The target was a GGDEF domain-containing protein.

Target sequence: MGDFLTANRKNDAVVSVCQDNEHNTILISALNSAAERLLKYKKEALLNKPLTNILSTLVVDHIKHNLEYTESGHDLLDVLSRIINFSLIDSTGKSFYAKIKVFRTLQLTPNKINYELLIRDISMSHKLRVFRTEYLKGTRHKNHNLFGILNHDSTVLELQIVLNFALKHQMNLIIGMIGLEEANSTLTIETLKVIIEHFYKNCRADDLIGYTCENKILFILLDCDTHHVIERIYYATNTQLQKRKLPNASIAYSLQNSNSVEPDSVKLIEQLKTSLLQIDQGFFKVD

Starting binder sequence: GDEEVKKAVEEIVENVVDPKDGKNLLIDLLIFVAKKEGYDGLKFYAALMETDDLEELWTFSRNTDDPEEKFKKFKKLFDKIKKKVEEES

Predicted structure:
């Protein structure tokens, strides 16, 4: 009950830097504890060191090239905003992929600019993409939808891929299924748009959403172990459905962890469907 | 209690830089407290989203150093929405 949030598991990794154009330096001025864990550095080892100590050679070359061709008005925010995915290096020399959001926080003088770098490790997403490619080798499936979600066959396949990946890599998952409370209700385009919109507002870009048979929607929350996301999706979706005088939705969900044995997407889908048939309304965990 | 909520507000505001993620966590905390006090979560969420008060809470808390002031703002918002839910029942 007192564990609503654990700072160590939910904290963003933040690295603060100062760009000093008079001395042509970009030095690390602070790290939070999440950044120390992600980069495997003690704060003292990186304070007042060049930002390039945690960047791959390709990223370093990009920064140097762009800063050399611009005068004092071009800054780190502009240069870094052009990089989609960063290759970073931890204290052991191991590279990993990250997304970085750059925030300009303070300009003390014309030549000194402070930034905060929000760093999110996307190594697991990258590994999943590789795993998916290897899994699908020699098999063919089509992603058929006009609304950015998977069709039924692709949903079943993707769920199996993610379940196998999660078992192998000890990744926590939440698998949810959305159904309408009225048993004979059909998912209209209007209802579907509401569900999809509020899924993306409340979930991460790498999370998956797809169609299942019998007009159900399945979603997969990657690297997630808190049911509060399910609760928020339920409230956000139903607030909008009620405003539009559309049928309410219910959610059945399952927490999948590294201790799952022999994951079976078809069996899990049937368990979630069965739970939805037994729900009067609301959101419910499947045992 | 109040001390656990105050600590959670401070942890969210000080350690979550992305406004979308931070506001989502504050929503989760508000709903958690509301359900603990016996309020309907859907009605509470709907009442909360009718206002800009969440954005104001986030912005105020990010620009304030005093954890007690952050908690007071959080509590004021919670009490306002609680009262709206009570009046609509």
């Amino acid at each position: 009950m007192g564990d609503f949030l654990t700072a160590n598991r939910k904290n963003d990794a933040v690295v603060s830097v100062c760009q000093d154009n008079e001395h042509n330096t970009i030095l690390i001025s602070a790290l939070n504890s999440a950044a120390e864990r992600l980069l495997k550095y003690k704060k003292e080892a990186l304070l007042n060191k060049p930002l390039t100590n945690i960047l791959s050679t390709l990223v370093v070359d990009h920064i140097k090239h762009n800063l050399e061709y611009t005068e004092s008005g071009h800054d780190l925010l502009d240069v870094l905003s052009r990089i989609i995915n960063f290759s970073l290096i931890d204290s052991t020399g191991k590279s990993f992929y990250a997304k970085i959001k750059v925030f300009r926080t303070l300009q003390l003088t014309p030549n000194k600019i402070n930034y905060e770098l929000l760093i999110r490790d996307i190594s697991m997403s990258h590994k999943l993409r590789v795993f998916r490619t290897e899994y699908l080798k020699g098999t063919r499936h089509k992603n058929h939808n006009l609304f950015g979600i998977l069709n039924h066959d692709s949903t079943v396949l993707e769920l199996q891929i993610v379940l196998n990946f999660a078992l192998k890599h000890q990744m926590n998952l939440i698998i949810g299924m959305i159904g309408l409370e009225e048993a004979n209700s059909t998912l209209t385009i209007e209802t579907l748009k509401v569900i999809i919109e509020h899924f993306y507002k409340n979930c991460r870009a790498d999370d998956l959403i797809g169609y299942t048979c019998e007009n159900k929607i399945l979603f997969i929350l990657l690297d997630c172990d808190t049911h509060h996301v399910i609760e928020r999706i339920y409230y956000a979706t139903n607030t909008q459905l009620q405003k539009r005088k559309l049928p309410n939705a219910s959610i059945a969900y399952s927490l999948q962890n590294s201790n799952s044995v022999e994951p079976d997407s078809v069996k899990l889908i049937e368990q979630l469907k069965t739970s939805l048939l037994q729900i009067d309304q609301g959101f419910f965990k499947v045992d | 209690g109040d001390e656990e909520v105050k600590k959670a507000v401070e942890e969210i505001v000080e350690n979550v830089v992305d406004p979308k993620d931070g506001k989502n966590l504050l929503i989760d905390l508000l709903i958690f407290v509301a359900k603990k006090e016996g309020y309907d979560g859907l009605k509470f969420y709907a009442a909360l989203m009718e206002t800009d008060d969440l954005e104001e809470l986030w912005t105020f808390s990010r620009n304030t150093d005093d954890p007690e002031e952050k908690f007071k703002k959080f509590k004021k918002l919670f009490d306002k929405i609680k009262k709206k839910v009570e009046e609509e029942s």

All structures and binding outcomes described here were predicted by computer, and none was measured.

The first trial changed the binder's isoleucine 31 to arginine, and predicted binding dropped sharply. Ile31, on the second helix, had packed against the target's Tyr235, whereas the variant could not be placed with confidence. A long, charged side chain was probably a poor partner for that aromatic ring. The starting design remained the current lead.

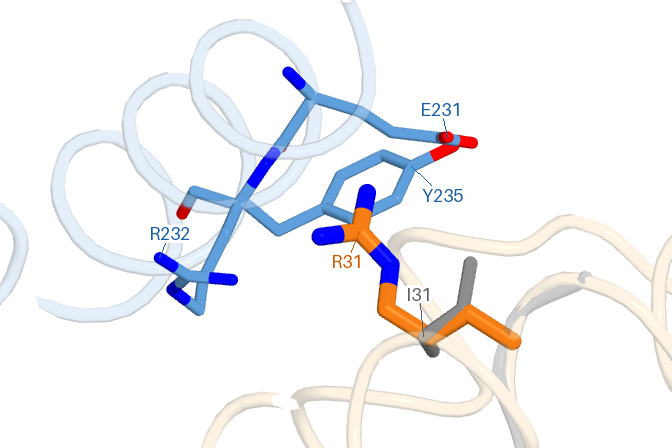
Isoleucine 31 (gray) to arginine (orange), overlaid on the earlier pose, with target residues Glu231, Arg232 and Tyr235 (blue). Dashes in these pictures mark polar contacts in a single prediction; some don't hold up in repeat predictions, and the text doesn't count them.

In trial 2, glycine 41 to threonine yielded a binder expected to grip the target less firmly than the current lead. Gly41, on the third helix, had only grazed the target's Tyr235, and no reliable pose emerged with threonine. There may have been little room for a side chain, and the substitution was dropped.

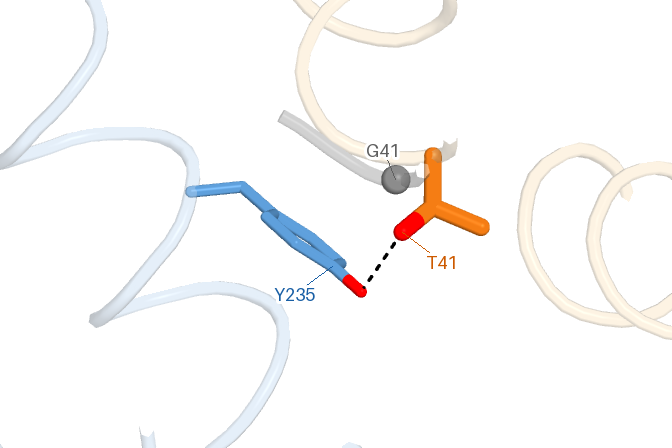
Glycine 41 to threonine, with target Tyr235.

Trial 3 paired asparagine 24 to phenylalanine with leucine 29 to arginine. Predicted affinity worsened greatly. From the second helix, Asn24 had rested against the target's Arg232 and Leu29 against its Phe4, but the variant's placement was uncertain. Either the added bulk or a charge at a hydrophobic contact could have been responsible, and neither substitution was kept.

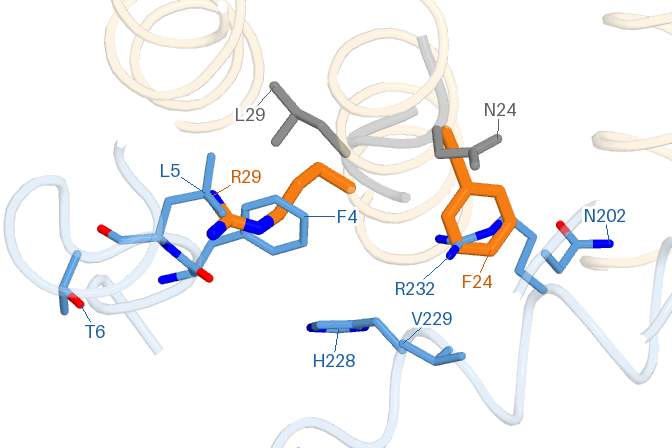
Asparagine 24 to phenylalanine and leucine 29 to arginine, overlaid on the earlier pose, with target residues including Phe4 and Arg232.

With valine 17 to phenylalanine in trial 4, modelled binding rose. Val17, in the loop after the first helix, had touched the target's Val14 and Phe103. Phe17 lay against Asp12, Val14 and Leu118 instead, and both it and the binder's Asp18 gained backbone hydrogen bonds to Asp12. The larger ring plausibly filled this partly hydrophobic patch better and steadied the loop. This variant became the current lead.

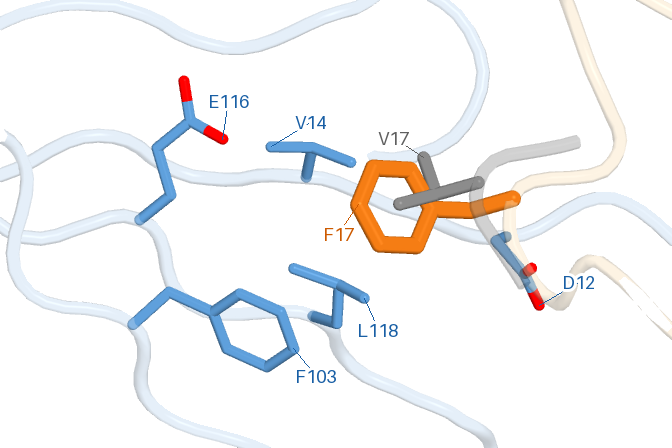
Valine 17 to phenylalanine, with target Asp12, Val14, Phe103, Glu116 and Leu118.

Trial 5, isoleucine 27 to phenylalanine, gave a binder predicted to hold the target far less firmly than the current lead. Ile27, on the second helix, had scarcely reached the target's Arg232, while Phe27 packed against it. The binder's Lys20 switched its hydrogen bond from the backbone of target Tyr200 to that of Lys201, and its Asp21 gained a salt bridge to target Lys10. These contacts did not explain the loss, though the ring may have nudged the helix aside. Ile27 stayed.

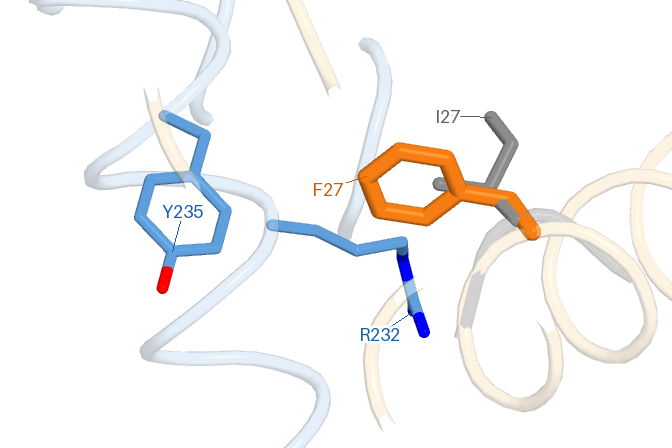
Isoleucine 27 to phenylalanine, with target Arg232 and Tyr235.

Trial 6 combined aspartate 21 to valine with glycine 41 to alanine. Computed affinity worsened markedly, and no dependable pose was found. Valine could not form the salt bridge that Asp21, on the second helix, had made with the target's Arg120, and alanine added bulk beside target Tyr235. Their effects could not be separated, and both were discarded.

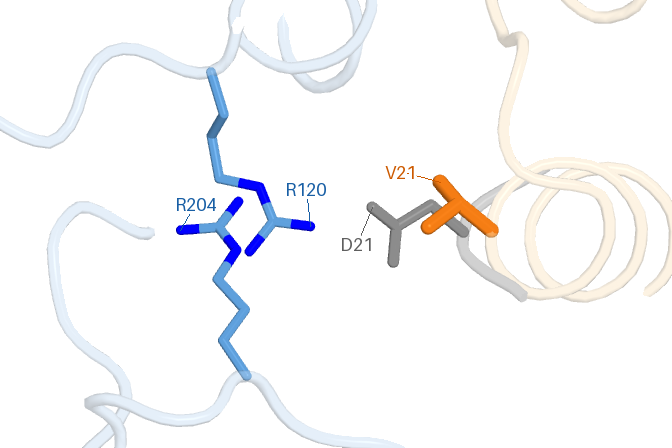
Aspartate 21 to valine, with target Arg120 and Arg204.

Given aspartate 28 to methionine and isoleucine 31 to phenylalanine in trial 7, predicted binding fell steeply. Asp28 had formed a salt bridge with the target's Arg232 and touched its Phe4 and His228, while Ile31 had lain against its Tyr235. The variant's position was unresolved. Losing the charge, crowding the tyrosine, or both might explain this, and the current lead stood.

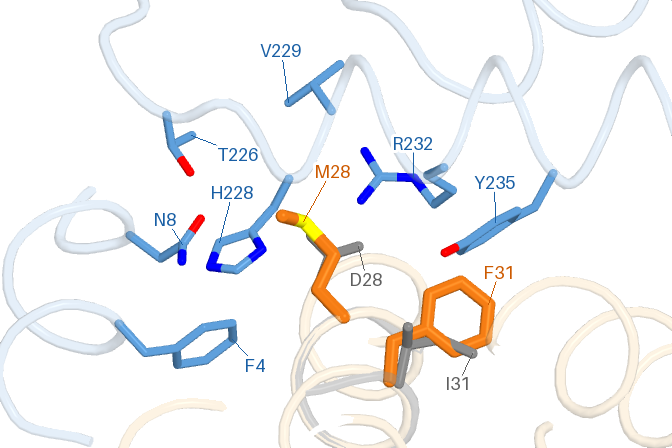
Aspartate 28 to methionine and isoleucine 31 to phenylalanine, overlaid on the earlier pose, with target residues including His228, Arg232 and Tyr235.

In trial 8, phenylalanine 17 to tyrosine produced a binder expected to grip about as firmly as the current lead. Tyr17 kept the backbone hydrogen bond to the target's Asp12 and the packing on Asp12 and Val14, but lost Leu118. The shared ring seemed to be what mattered, with the hydroxyl adding no net benefit. Phe17 was retained.

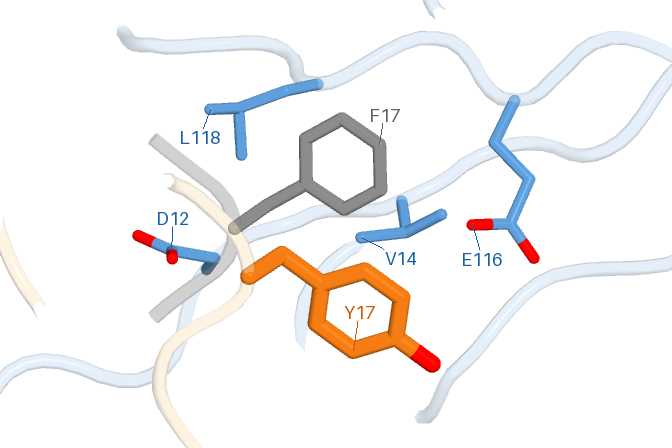
Phenylalanine 17 to tyrosine, with target Asp12, Val14, Glu116 and Leu118.

Trial 9 changed leucine 42 to glutamine. Predicted affinity improved. Leu42, on the third helix, had packed against the target's Tyr235 and Asn238. Gln42 still leaned on Tyr235 and added hydrogen bonds to its backbone and to Thr239, suggesting that an amide suited this partly polar surface. Although the binder's Phe17 and Asp18 lost their hydrogen bonds to target Asp12, this variant became the current lead.

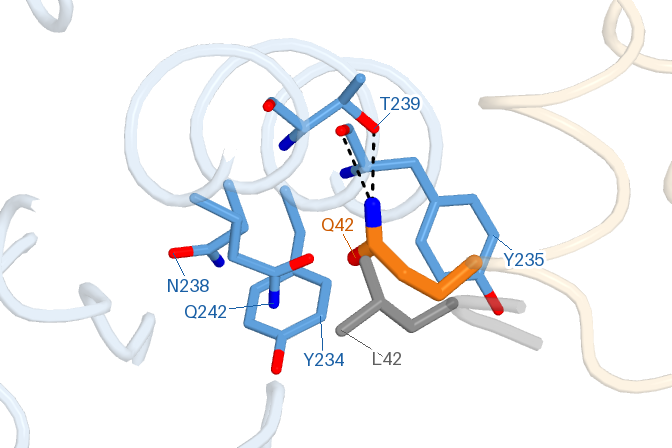
Leucine 42 to glutamine, with target residues including Tyr235, Asn238 and Thr239.

Modelled binding dropped heavily in trial 10, with glycine 41 to lysine. Where glycine had just brushed the target's Tyr235, Lys41 packed against it, hydrogen-bonded to it and formed a salt bridge with target Glu231. However, the binder's Lys35 lost its own bridge to Glu231, so one ion pair merely replaced another. As with threonine, fitting a side chain here may have carried a cost that the contacts did not show. Gly41 stayed.

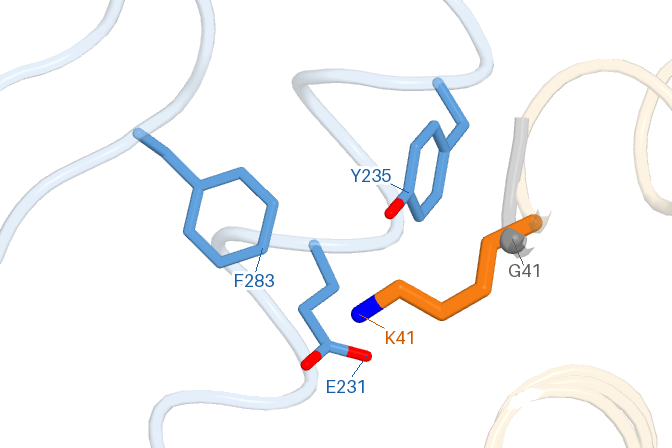
Glycine 41 to lysine, with target Glu231, Tyr235 and Phe283.

In trial 11, glutamate 4 to tyrosine and lysine 20 to glutamine yielded a binder predicted to hold on about as firmly as the current lead. On the first helix, Glu4 had touched only the target's Met1, whereas Tyr4 packed against Met1, Gly2, Phe4 and Leu5 and hydrogen-bonded to their backbone. Gln20, on the second helix, gave up the lysine's hydrogen bonds to the backbone of target Tyr200 and Cys203. Gain and loss may have cancelled, or neither mattered much. Neither substitution was carried forward.

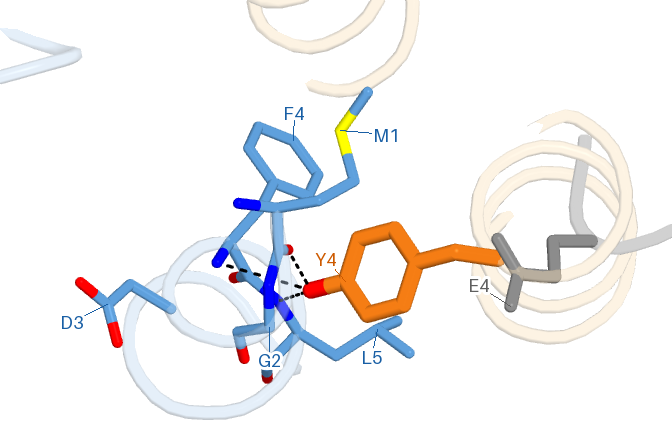
Glutamate 4 to tyrosine, with target Met1, Gly2, Asp3, Phe4 and Leu5.

Trial 12 joined alanine 8 to leucine with aspartate 21 to glutamate. Computed affinity improved. Ala8, on the first helix, had reached only the target's Met1, while Leu8 also covered the hydrophobic Phe4 and Leu5. Glu21 kept the salt bridge to target Arg120, added one to Arg204, and no longer sat close to the like charge of target Asp12. The binder's Phe17 also regained its hydrogen bond to Asp12 and shifted from target Val14 toward Lys99 and Ile100. Longer reach could have helped at either position, so neither substitution earned sole credit. Both entered the current lead.

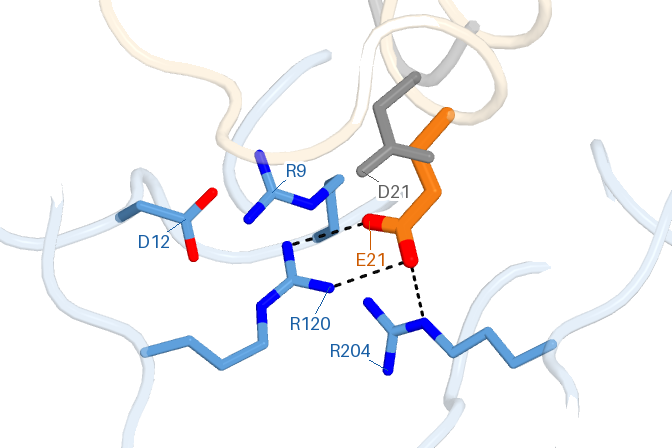
Aspartate 21 to glutamate, with target Arg9, Asp12, Arg120 and Arg204.

Given glycine 41 to leucine in trial 13, predicted binding fell drastically. Glycine's faint contact with the target's Tyr235 gave way to a complex that could not be modelled reliably. Polar, charged and hydrophobic replacements had all fared poorly, suggesting a need for glycine's small size or backbone freedom. The current lead was unchanged.

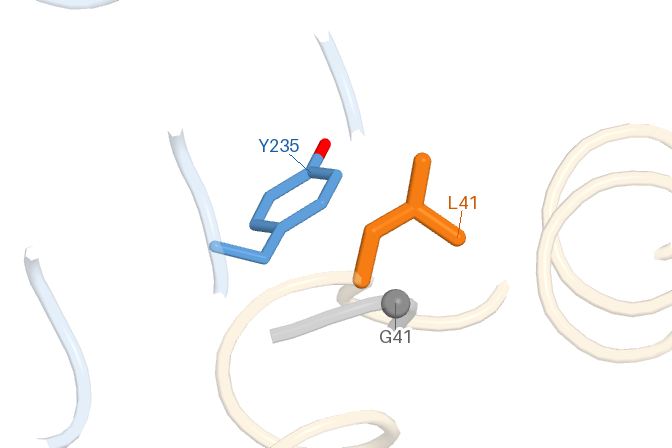
Glycine 41 to leucine, with target Tyr235.

Trial 14, valine 5 to threonine, gave a binder expected to grip much as the current lead did. Val5, on the first helix, had packed against the target's Met1, which the similarly shaped but more polar Thr5 hardly reached. The binder's Asp28 meanwhile regained contact with target Phe4. The Met1 contact appeared to contribute little, and the substitution was not adopted.

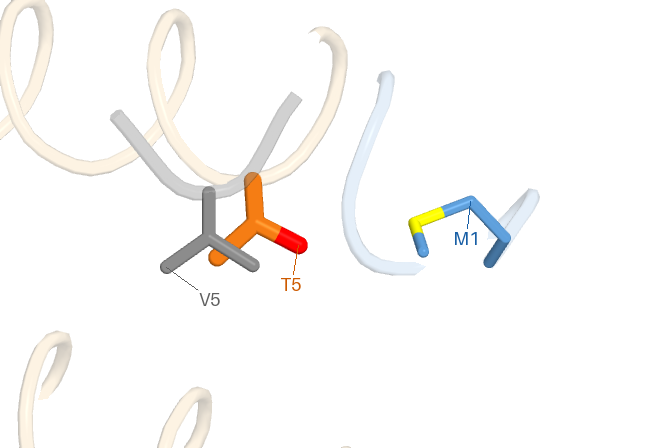
Valine 5 to threonine, with target Met1.

Trial 15 changed aspartate 65 to lysine. Predicted affinity was essentially maintained. Neither residue at this loop position made lasting contact with the target, which probably explained why reversing the charge mattered so little, despite some reshuffled contacts elsewhere. Asp65 was kept.

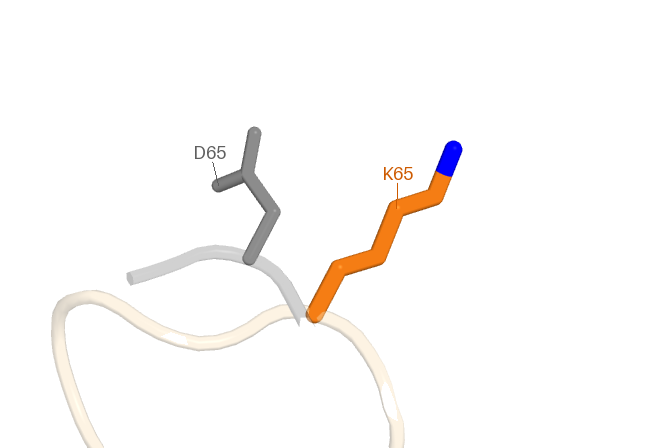
Aspartate 65 to lysine, with no target residue near enough to be drawn.

The best design overall came from trial 12 and carried alanine 8 to leucine, valine 17 to phenylalanine, aspartate 21 to glutamate and leucine 42 to glutamine. It was predicted to bind far better than the starting design, with a confidently modelled interface.

Final binder sequence: GDEEVKKLVEEIVENVFDPKEGKNLLIDLLIFVAKKEGYDGQKFYAALMETDDLEELWTFSRNTDDPEEKFKKFKKLFDKIKKKVEEES

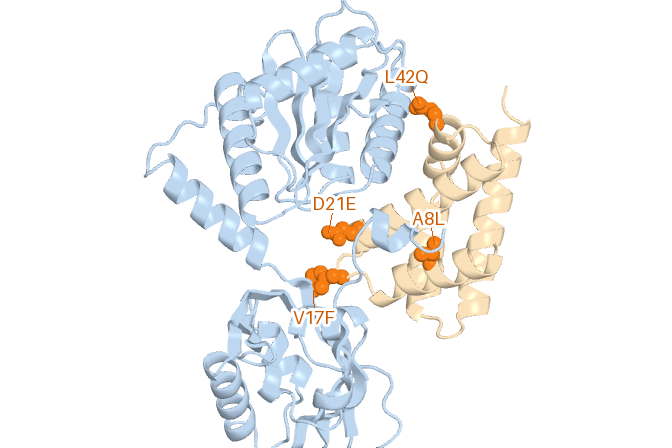
The whole final complex, with the target pale blue, the binder pale orange and side chains that differ from the start as orange spheres.

The predictions favored an aromatic ring at binder position 17, which finally lay against target Asp12, Lys99 to Lys101, Leu118 and Arg120. They also favored glutamine at 42 beside target Tyr235, although its hydrogen bonds did not persist in the final model. Leucine at 8, over the target's Met1, Phe4 and Leu5, and glutamate at 21, between its Arg120 and Arg204, were favored as a pair.

The rest of the modelled interface relied on hydrophobic or aromatic side chains and complementary charges, though most were not tested singly. The binder's Leu29 and Phe32 met target Phe4, and its Ile31 and Tyr45 met target Tyr235. Binder Asp28 paired with target Arg232, and binder Lys35 with target Glu231.

The predictions favored keeping glycine at binder position 41 and avoiding arginine at 31 and phenylalanine at 27. Removing the acid at 21 or 28 and placing a charge at 29 were also suspect, but were tried only alongside other substitutions. Positions 5 and 65 tolerated the changes made, and extra contacts alone did not ensure better predicted binding.